User: The target is a bacterial ribosomal protein, possibly just one domain of it.

Target sequence: MKKGSGCSWQGTGKKGTEDSFQGAEKRQDANSYLTFEDLEVWKRASRLSANIYKELASLKDFGFKDQITRSGLSIPSNIAEGIERESNKECINFLQYAKGSCGELRTQIYIGLDIGYISDEIGKQWIKETRELSAMLVGLMRSKRNNGSKKAGKKGAGGSFQGTS

Starting nanobody, numbered sequentially: QVQLVESGGGLVQPGGSLRLSCAASGFTSSLSIMGWYRQAPGKQRELVARFVSPSRQIYADSVKGRFTISGDNAKNTVYLQMNSLKPEDTAVYYCNAFVFDVEDISSSGFYWGQGTQVTVSS

Co-folded model of the target and the binder:
């Protein structure tokens, strides 16, 4: 069994790895096996998901409960998928999906607040968390883009795209 | 323990259809997001479709309009309807689930089926 890891391979700090890989390369530091479980954004998204599920466990509106818990779960799921991709471009696409799920979840939290399914105190905490997660995802996507296309000082702003790679 | 069982693969002529099924079992009180991936010889495994919810599905560009993913939450099952199949769709198709354990998030993770072969040839 092989262990695939994140969107871009970064080979510093690796420790004790796939030693059955005599022909594999030279990634031996612990940090060379960065996995999505190590990311703060994944940990926080997972905790938010669990909290939503637990807080709404007694809710009788099963349709609302099902939709909001699935929206919550899709955040850590998409982060994990993105980190498992070998291509930075694919990683960024999945991180974009995760960010979209943050917005969808935040909308559902506002609705839950308005109809009384979610208390004001908890709803404010969850809204804040979805905003922070979204910001962390933007930062992570920016980091992956810079790391994967750091060949020339590209001005990817303007209308001309340079260095699609 | 969690198991994913795929079915429905096979040999089909170009333009034909197949329907894949994947049933997950072994959950206790977990949530899951399921999908399909494929791997052709010499290529990396790629996402085909992901069923996030009844209102949200994700498709690879190469299958959009031809494949449809659907789910049955009561059975923890996901289906992939594959229409207008092409030789380039030939691959091993893997069911995947991200299973979330709300009581112990550290035991959450990805689970994979053993794969089912889809071969499209004239």
């Amino acid at each position: 069994m092989k262990k695939g890891s994140g969107c871009s391979w970064q080979g510093t700090g690796k420790k004790g790895t796939e030693d059955s890989f005599q022909g594999a390369e030279k990634r031996q530091d612990a940090n060379s096996y960065l996995t999505f479980e190590d990311l703060e954004v994944w940990k926080r998204a997972s905790r938010l998901s669990a909290n939503i599920y637990k807080e709404l466990a007694s809710l009788k509106d099963f349709g609302f409960k099902d939709q909001i818990t699935r929206s919550g779960l899709s955040i850590p799921s998409n982060i994990a998928e993105g980190i498992e991709r070998e291509s930075n471009k694919e990683c960024i696409n999945f991180l974009q999906y995760a960010k979209g799920s943050c917005g969808e979840l935040r909308t559902q939290i506002y609705i839950g607040l308005d109809i009384g399914y979610i208390s004001d105190e908890i709803g404010k905490q969850w809204i804040k968390e979805t905003r922070e997660l979204s910001a962390m995802l933007v930062g992570l996507m920016r980091s992956k883009r810079n790391n994967g296309s750091k060949k020339a000082g590209k001005k990817g702003a303007g209308g001309s795209f340079q260095g699609t790679s | 323990q969690v198991q994913l069982v795929e079915s429905g693969g096979g040999l089909v002529q170009p333009g034909g259809s197949l329907r894949l099924s994947c049933a997950a079992s072994g959950f206790t009180s977990s949530l899951s997001i399921m999908g399909w991936y494929r791997q052709a010889p010499g290529k990396q495994r790629e996402l085909v479709a992901r069923f996030v919810s009844p209102s949200r599905q994700i498709y690879a560009d190469s299958v959009k309009g031809r494949f449809t993913i659907s789910g049955d939450n009561a059975k923890n099952t996901v289906y992939l309807q594959m229409n207008s199949l092409k030789p380039e769709d030939t691959a091993v198709y893997y069911c995947n689930a991200f299973v979330f354990d709300v009581e112990d998030i550290s035991s959450s993770g990805f689970y994979w089926g053993q794969g089912t072969q889809v071969t499209v040839s004239s």

Advisor: All structures and outcomes here are computed predictions, untested by experiment.

User: What does S53N+F110G do? Binder S53, in CDR2, lies against target R70; F110, in CDR3, covers target F36, A80 and E81.

Advisor: Predicted binding is essentially unchanged, so the starting design remains the working design. The pose shifts, and G110 loses that patch, while N53 hydrogen-bonds to target S71 and E104. Gain and loss may cancel.

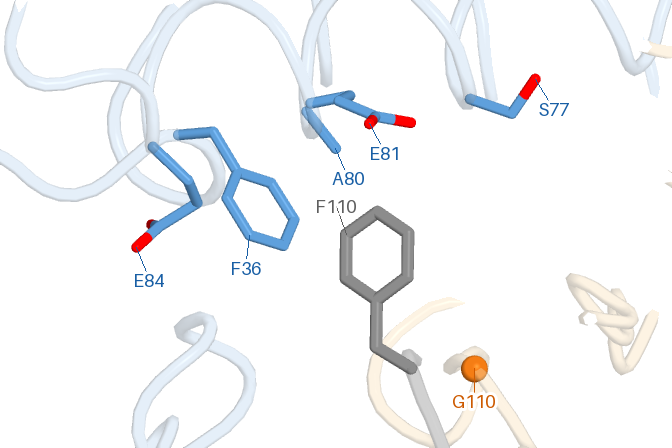
F110G near target F36, A80 and E81, with the old side chain gray, the new one orange and target residues blue. The close-ups each come from a single predicted structure, whose polar contacts are dashed; the description keeps to bonds found in a majority of the models.

User: And F110I alone, at that same patch?

Advisor: It scores far above the start and becomes the working design. I110 keeps the ring's contacts and adds target E84, while binder N96 gains a hydrogen bond to target E81. A compact, branched hydrophobe probably lets its neighbors settle closer.

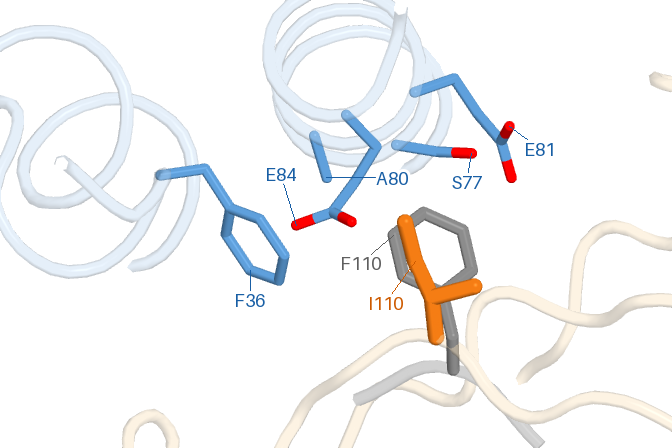
F110I beside target F36, A80, E81 and E84.

User: Next is S53T+F100L+S107A. Binder S53 now only grazes target R70. In CDR3, F100 contacts target S46, S49, A50 and L73, and S107 has no steady partner.

Advisor: This comes out ahead in the prediction, and all three carry forward. T53 rests against target R70, L100 keeps the ring's partners, and A107 stays free. Threonine's extra methyl may help, but no change can be credited separately.

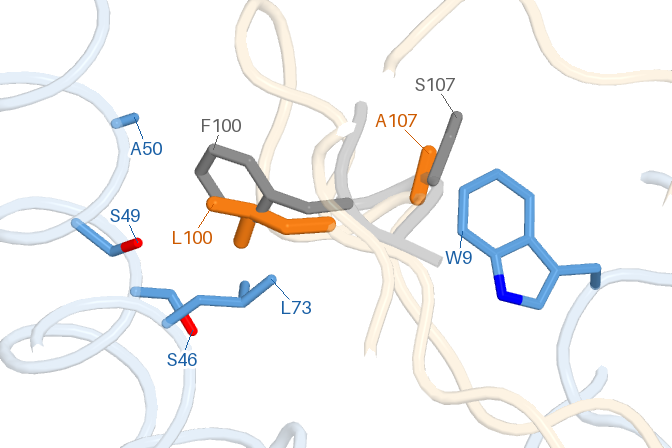
F100L+S107A with target W9, S46, S49, A50 and L73, the old binder overlaid on the new pose.

User: What about F98N? This CDR3 ring sits among target W42, L73, P76, S77 and A80.

Advisor: It is predicted to weaken binding greatly. Of those partners, N98 retains only S77. A small polar amide probably leaves this largely nonpolar surface poorly covered.

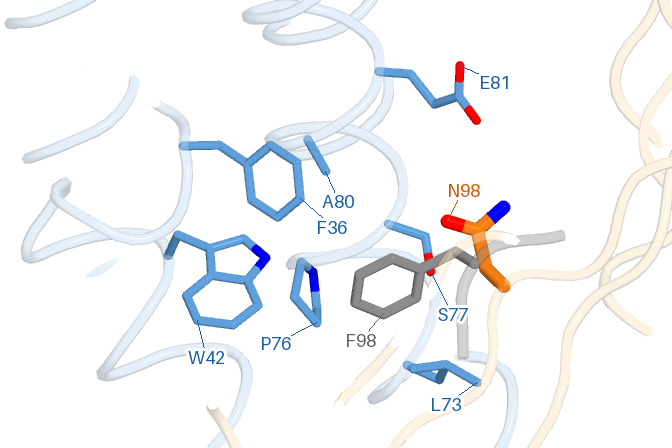
F98N among target W42, L73, P76, S77 and A80.

User: And S108N, where the CDR3 serine touches target W42?

Advisor: It scores far below the working design. N108 still touches W42, but the pose shifts, breaking binder N96's bond to target E81 and binder E103's salt bridge to target K54. The larger side chain may displace the loop.

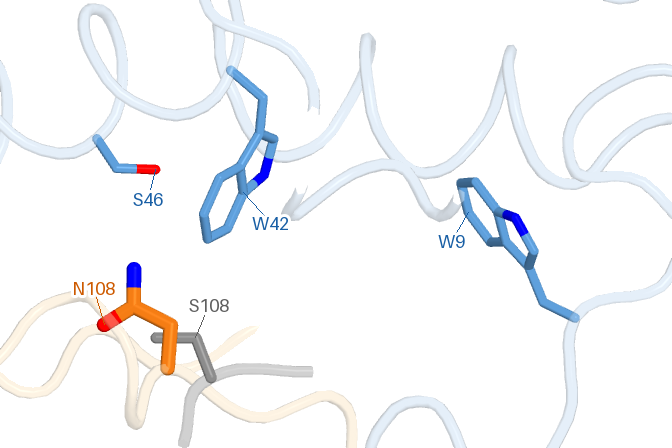
S108N near target W9, W42 and S46.

User: How does R56N+V102I fare? R56, in CDR2, bonds to target S101 and pairs with E104. V102, in CDR3, contacts target A50, Y53 and K54.

Advisor: The pair is superior by the score and joins the working design. In a shifted pose, N56 hydrogen-bonds to target E104, while I102 keeps valine's partners and makes a backbone hydrogen bond to target K54. The salt bridge seems dispensable, though either change could supply the gain.

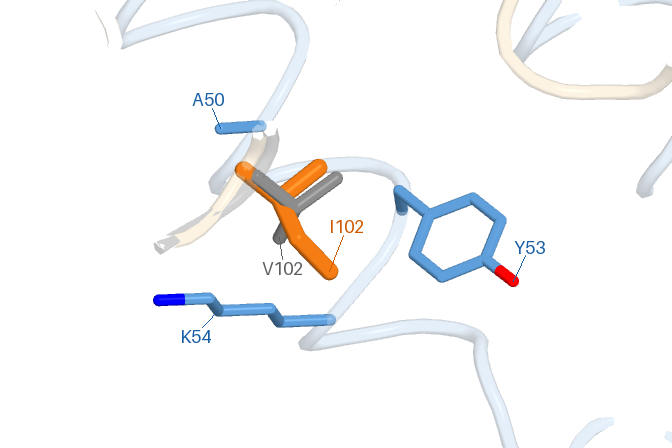
V102I against target A50, Y53 and K54.

User: What about F98S, replacing the ring against target W42, P76, S77 and A80?

Advisor: Predicted binding is sharply reduced. S98 only brushes target L73 and S77, the pose moves, and binder R50 and N96 each lose a hydrogen bond. Like asparagine, serine seems too small and polar here.

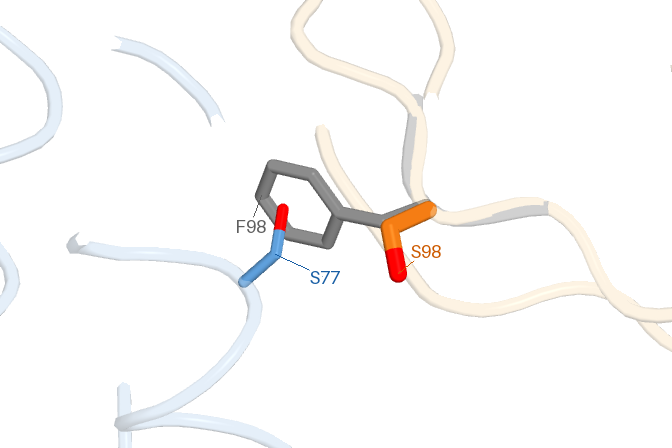
F98S near target S77, with the old binder overlaid on the new pose.

User: And N96T? This CDR3 asparagine hydrogen-bonds to target E81.

Advisor: That design comes out behind in the prediction. The pose shifts and T96 has no lasting target contact. Its shorter side chain probably cannot reach the carboxylate.

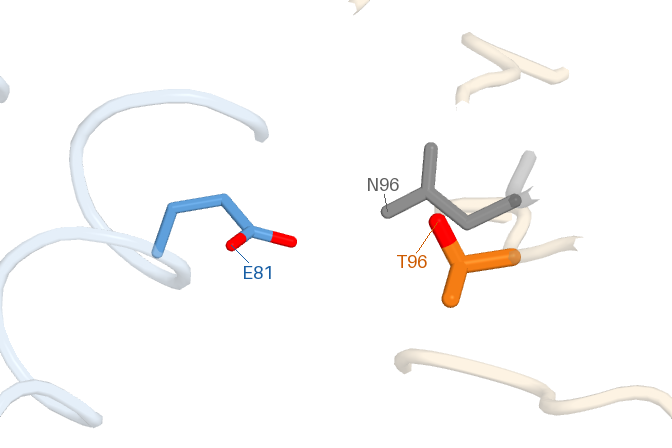
N96T beside target E81.

User: What happens with R50Y? R50, in CDR2, hydrogen-bonds to target S77 and N78 and forms a salt bridge with E81.

Advisor: It is far inferior by the score, with no reliable binding arrangement to inspect. Tyrosine lacks arginine's positive charge and multiple hydrogen-bond donors, which likely suit this polar, acidic spot.

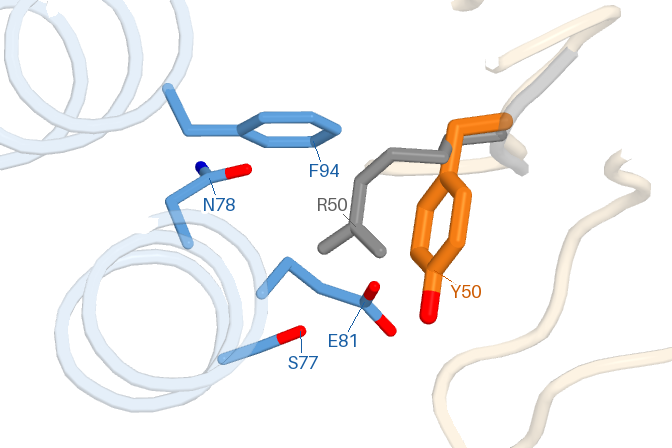
R50Y overlaid on the earlier pose, with target S77, N78, E81 and F94.

User: And I110V, trimming the isoleucine against target F36, A80 and E81?

Advisor: Predicted binding is greatly reduced. V110 merely skims target F36, the pose shifts, and binder N96 loses target E81. Isoleucine's extra reach seems important. Glycine's earlier tie came alongside S53N, in a different background, so size alone may not explain this position.

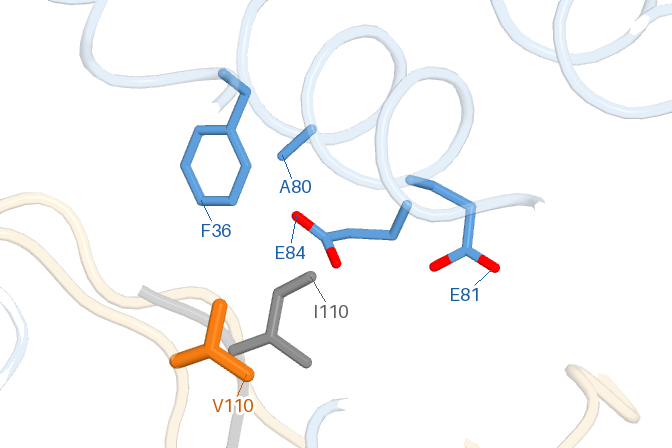
I110V near target F36, A80, E81 and E84.

User: Consider S30W+I33R+I110R. In CDR1, S30 grazes target R70 and L73, and I33 contacts target L73 and S77. I110 covers target F36, A80 and E81.

Advisor: This scores far below the working design and yields no trustworthy pose. Putting charges in place of two hydrophobic contacts is plausibly costly, but the tryptophan could also contribute.

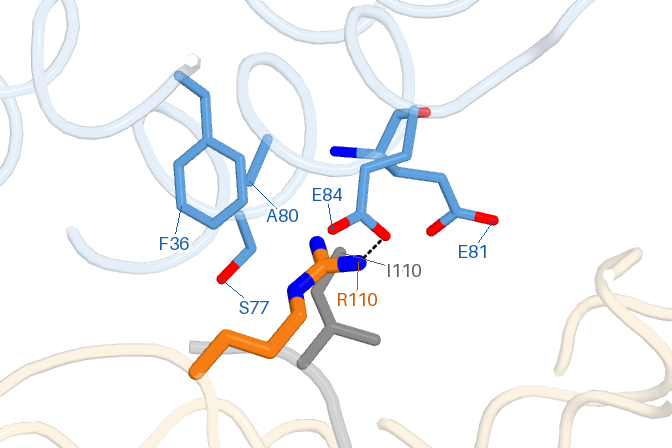
I110R with target F36, S77, A80, E81 and E84.

User: What about I110F, restoring the original ring at that patch?

Advisor: It is predicted to weaken binding. In the shifted pose, F110 touches target A80 and E81 but misses F36, and binder N96 loses its bond to E81. That agrees with the earlier comparison favoring isoleucine.

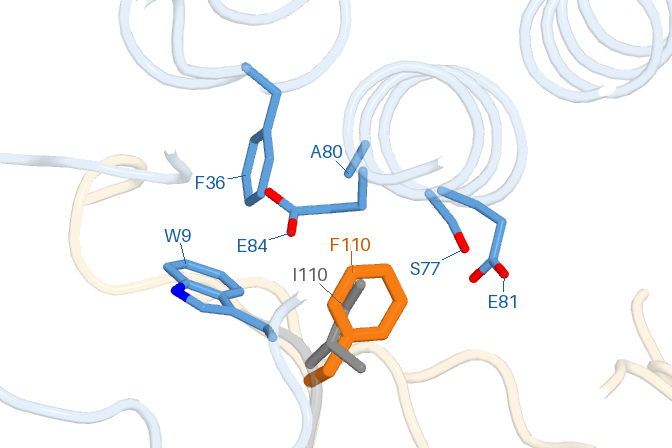
I110F near target F36, A80 and E81.

User: And I105V? This CDR3 residue lies along target K43, S46 and R47.

Advisor: The score is about level, and the working design keeps isoleucine. V105 gives up target K43 but holds S46 and R47, suggesting that the extra reach matters little here.

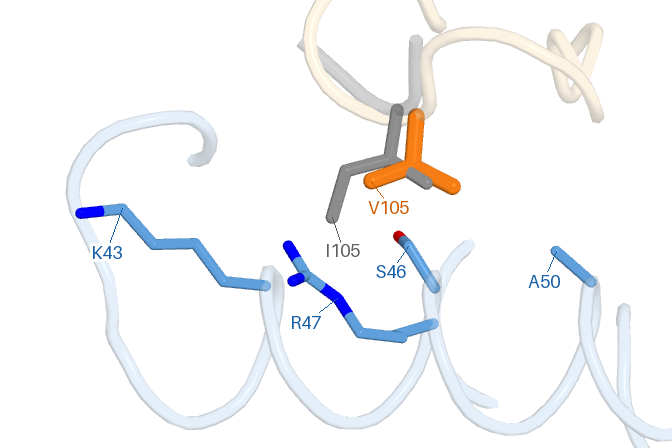
I105V alongside target K43, S46, R47 and A50.

User: How about S30N+L31M+I58M? Binder S30 brushes target R70 and L73, its neighbor L31 touches target Y53, and I58, in CDR2, touches target Y97.

Advisor: Predicted binding is about unchanged, so none is kept. The pose shifts and N30 has no steady partner. Both methionines preserve the tyrosine contacts, and M31 adds target L73. These flat rings may accept various nonpolar chains.

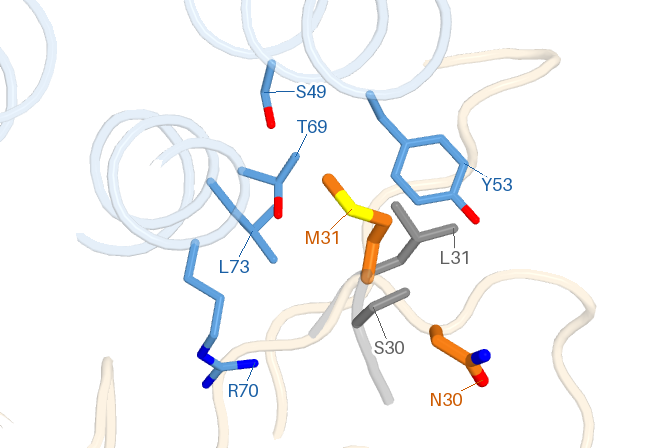
L31M+S30N near target Y53, R70 and L73.

User: And G109L, where the CDR3 glycine scarcely meets target F36?

Advisor: It is inferior by the score. The pose moves and L109 finds no stable contact. The loop may need glycine's flexibility, though the contacts don't establish that.

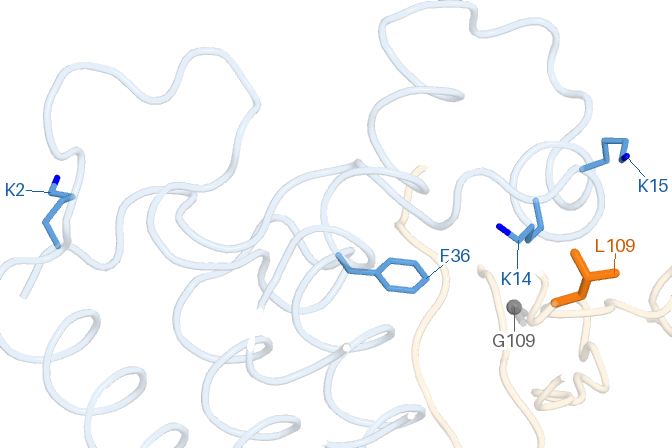
G109L with target K2, K14, K15 and F36.

User: What does S29F do? This CDR1 serine has no consistent target contact.

Advisor: It is predicted to strengthen binding and enters the working design. F29 only grazes target R70, but the pose shifts: target Y53 gains a hydrogen bond to binder S30's backbone and contact with binder L100. The benefit may be indirect.

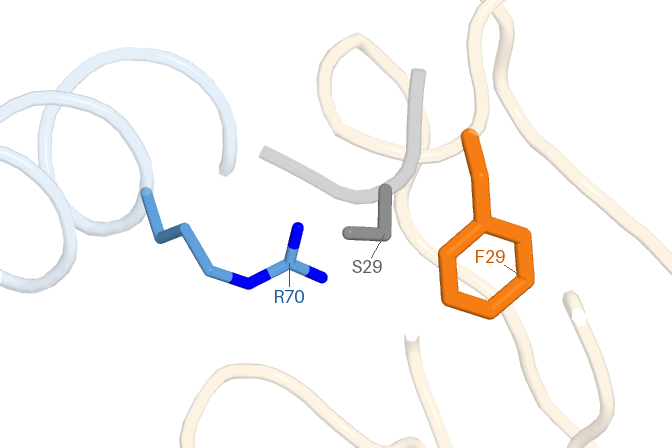
S29F near target R70.

User: And I33G+F98L? Binder I33 contacts target L73, S74 and S77; F98 contacts target W42, L73, P76, S77 and A80.

Advisor: This comes out far behind in the prediction, without a dependable pose. Both changes remove bulk from the same helical surface, probably leaving it underfilled, though their effects cannot be separated.

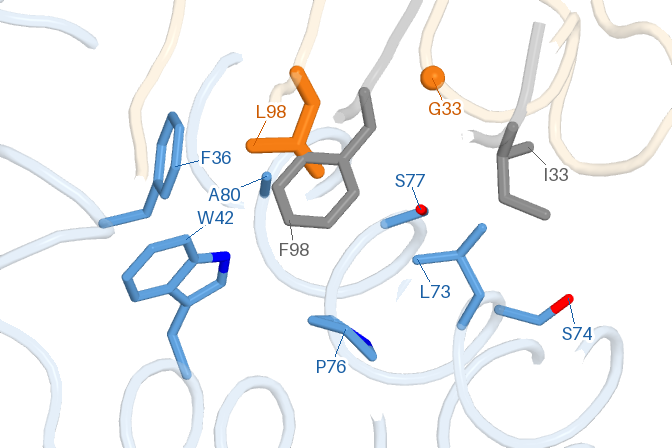
I33G+F98L near target W42, L73, S74, P76, S77 and A80.

User: Which design is best overall, and what does this target want?

Advisor: The best carries S29F+S53T+R56N+F100L+V102I+S107A+F110I. It scores far above the start, with a confidently modelled interface.

Final sequence: QVQLVESGGGLVQPGGSLRLSCAASGFTFSLSIMGWYRQAPGKQRELVARFVTPSNQIYADSVKGRFTISGDNAKNTVYLQMNSLKPEDTAVYYCNAFVLDIEDISASGIYWGQGTQVTVSS

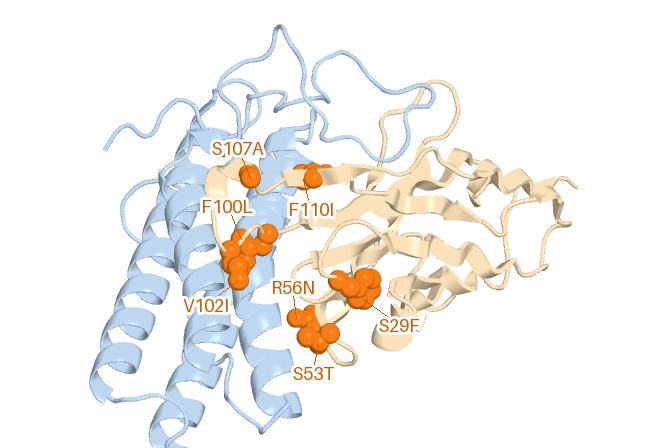
The final complex, with the target pale blue, the binder pale orange and side chains differing from the start as orange spheres.

The predictions favor closely fitted hydrophobes on the target's helices: binder F98 against target W42, L73, P76 and A80, and binder I110 against target F36, A80 and E81. Binder I33, L100 and I102 extend that coverage, although they were only changed in combinations. Binder F29 helps, apparently by adjusting the pose.

Beside this nonpolar surface, the predictions favor polar partners for target E81: a positive charge from binder R50 and an amide from N96, alongside framework Y37. Binder positions 31, 58 and 105 appear tolerant of similar hydrophobes, and a neutral hydrogen bond from binder N56 seems enough for target E104.

In the binder, the predictions argue against small polar residues at 98, tyrosine at 50, threonine at 96, valine or phenylalanine at 110, and enlarging S108 or G109.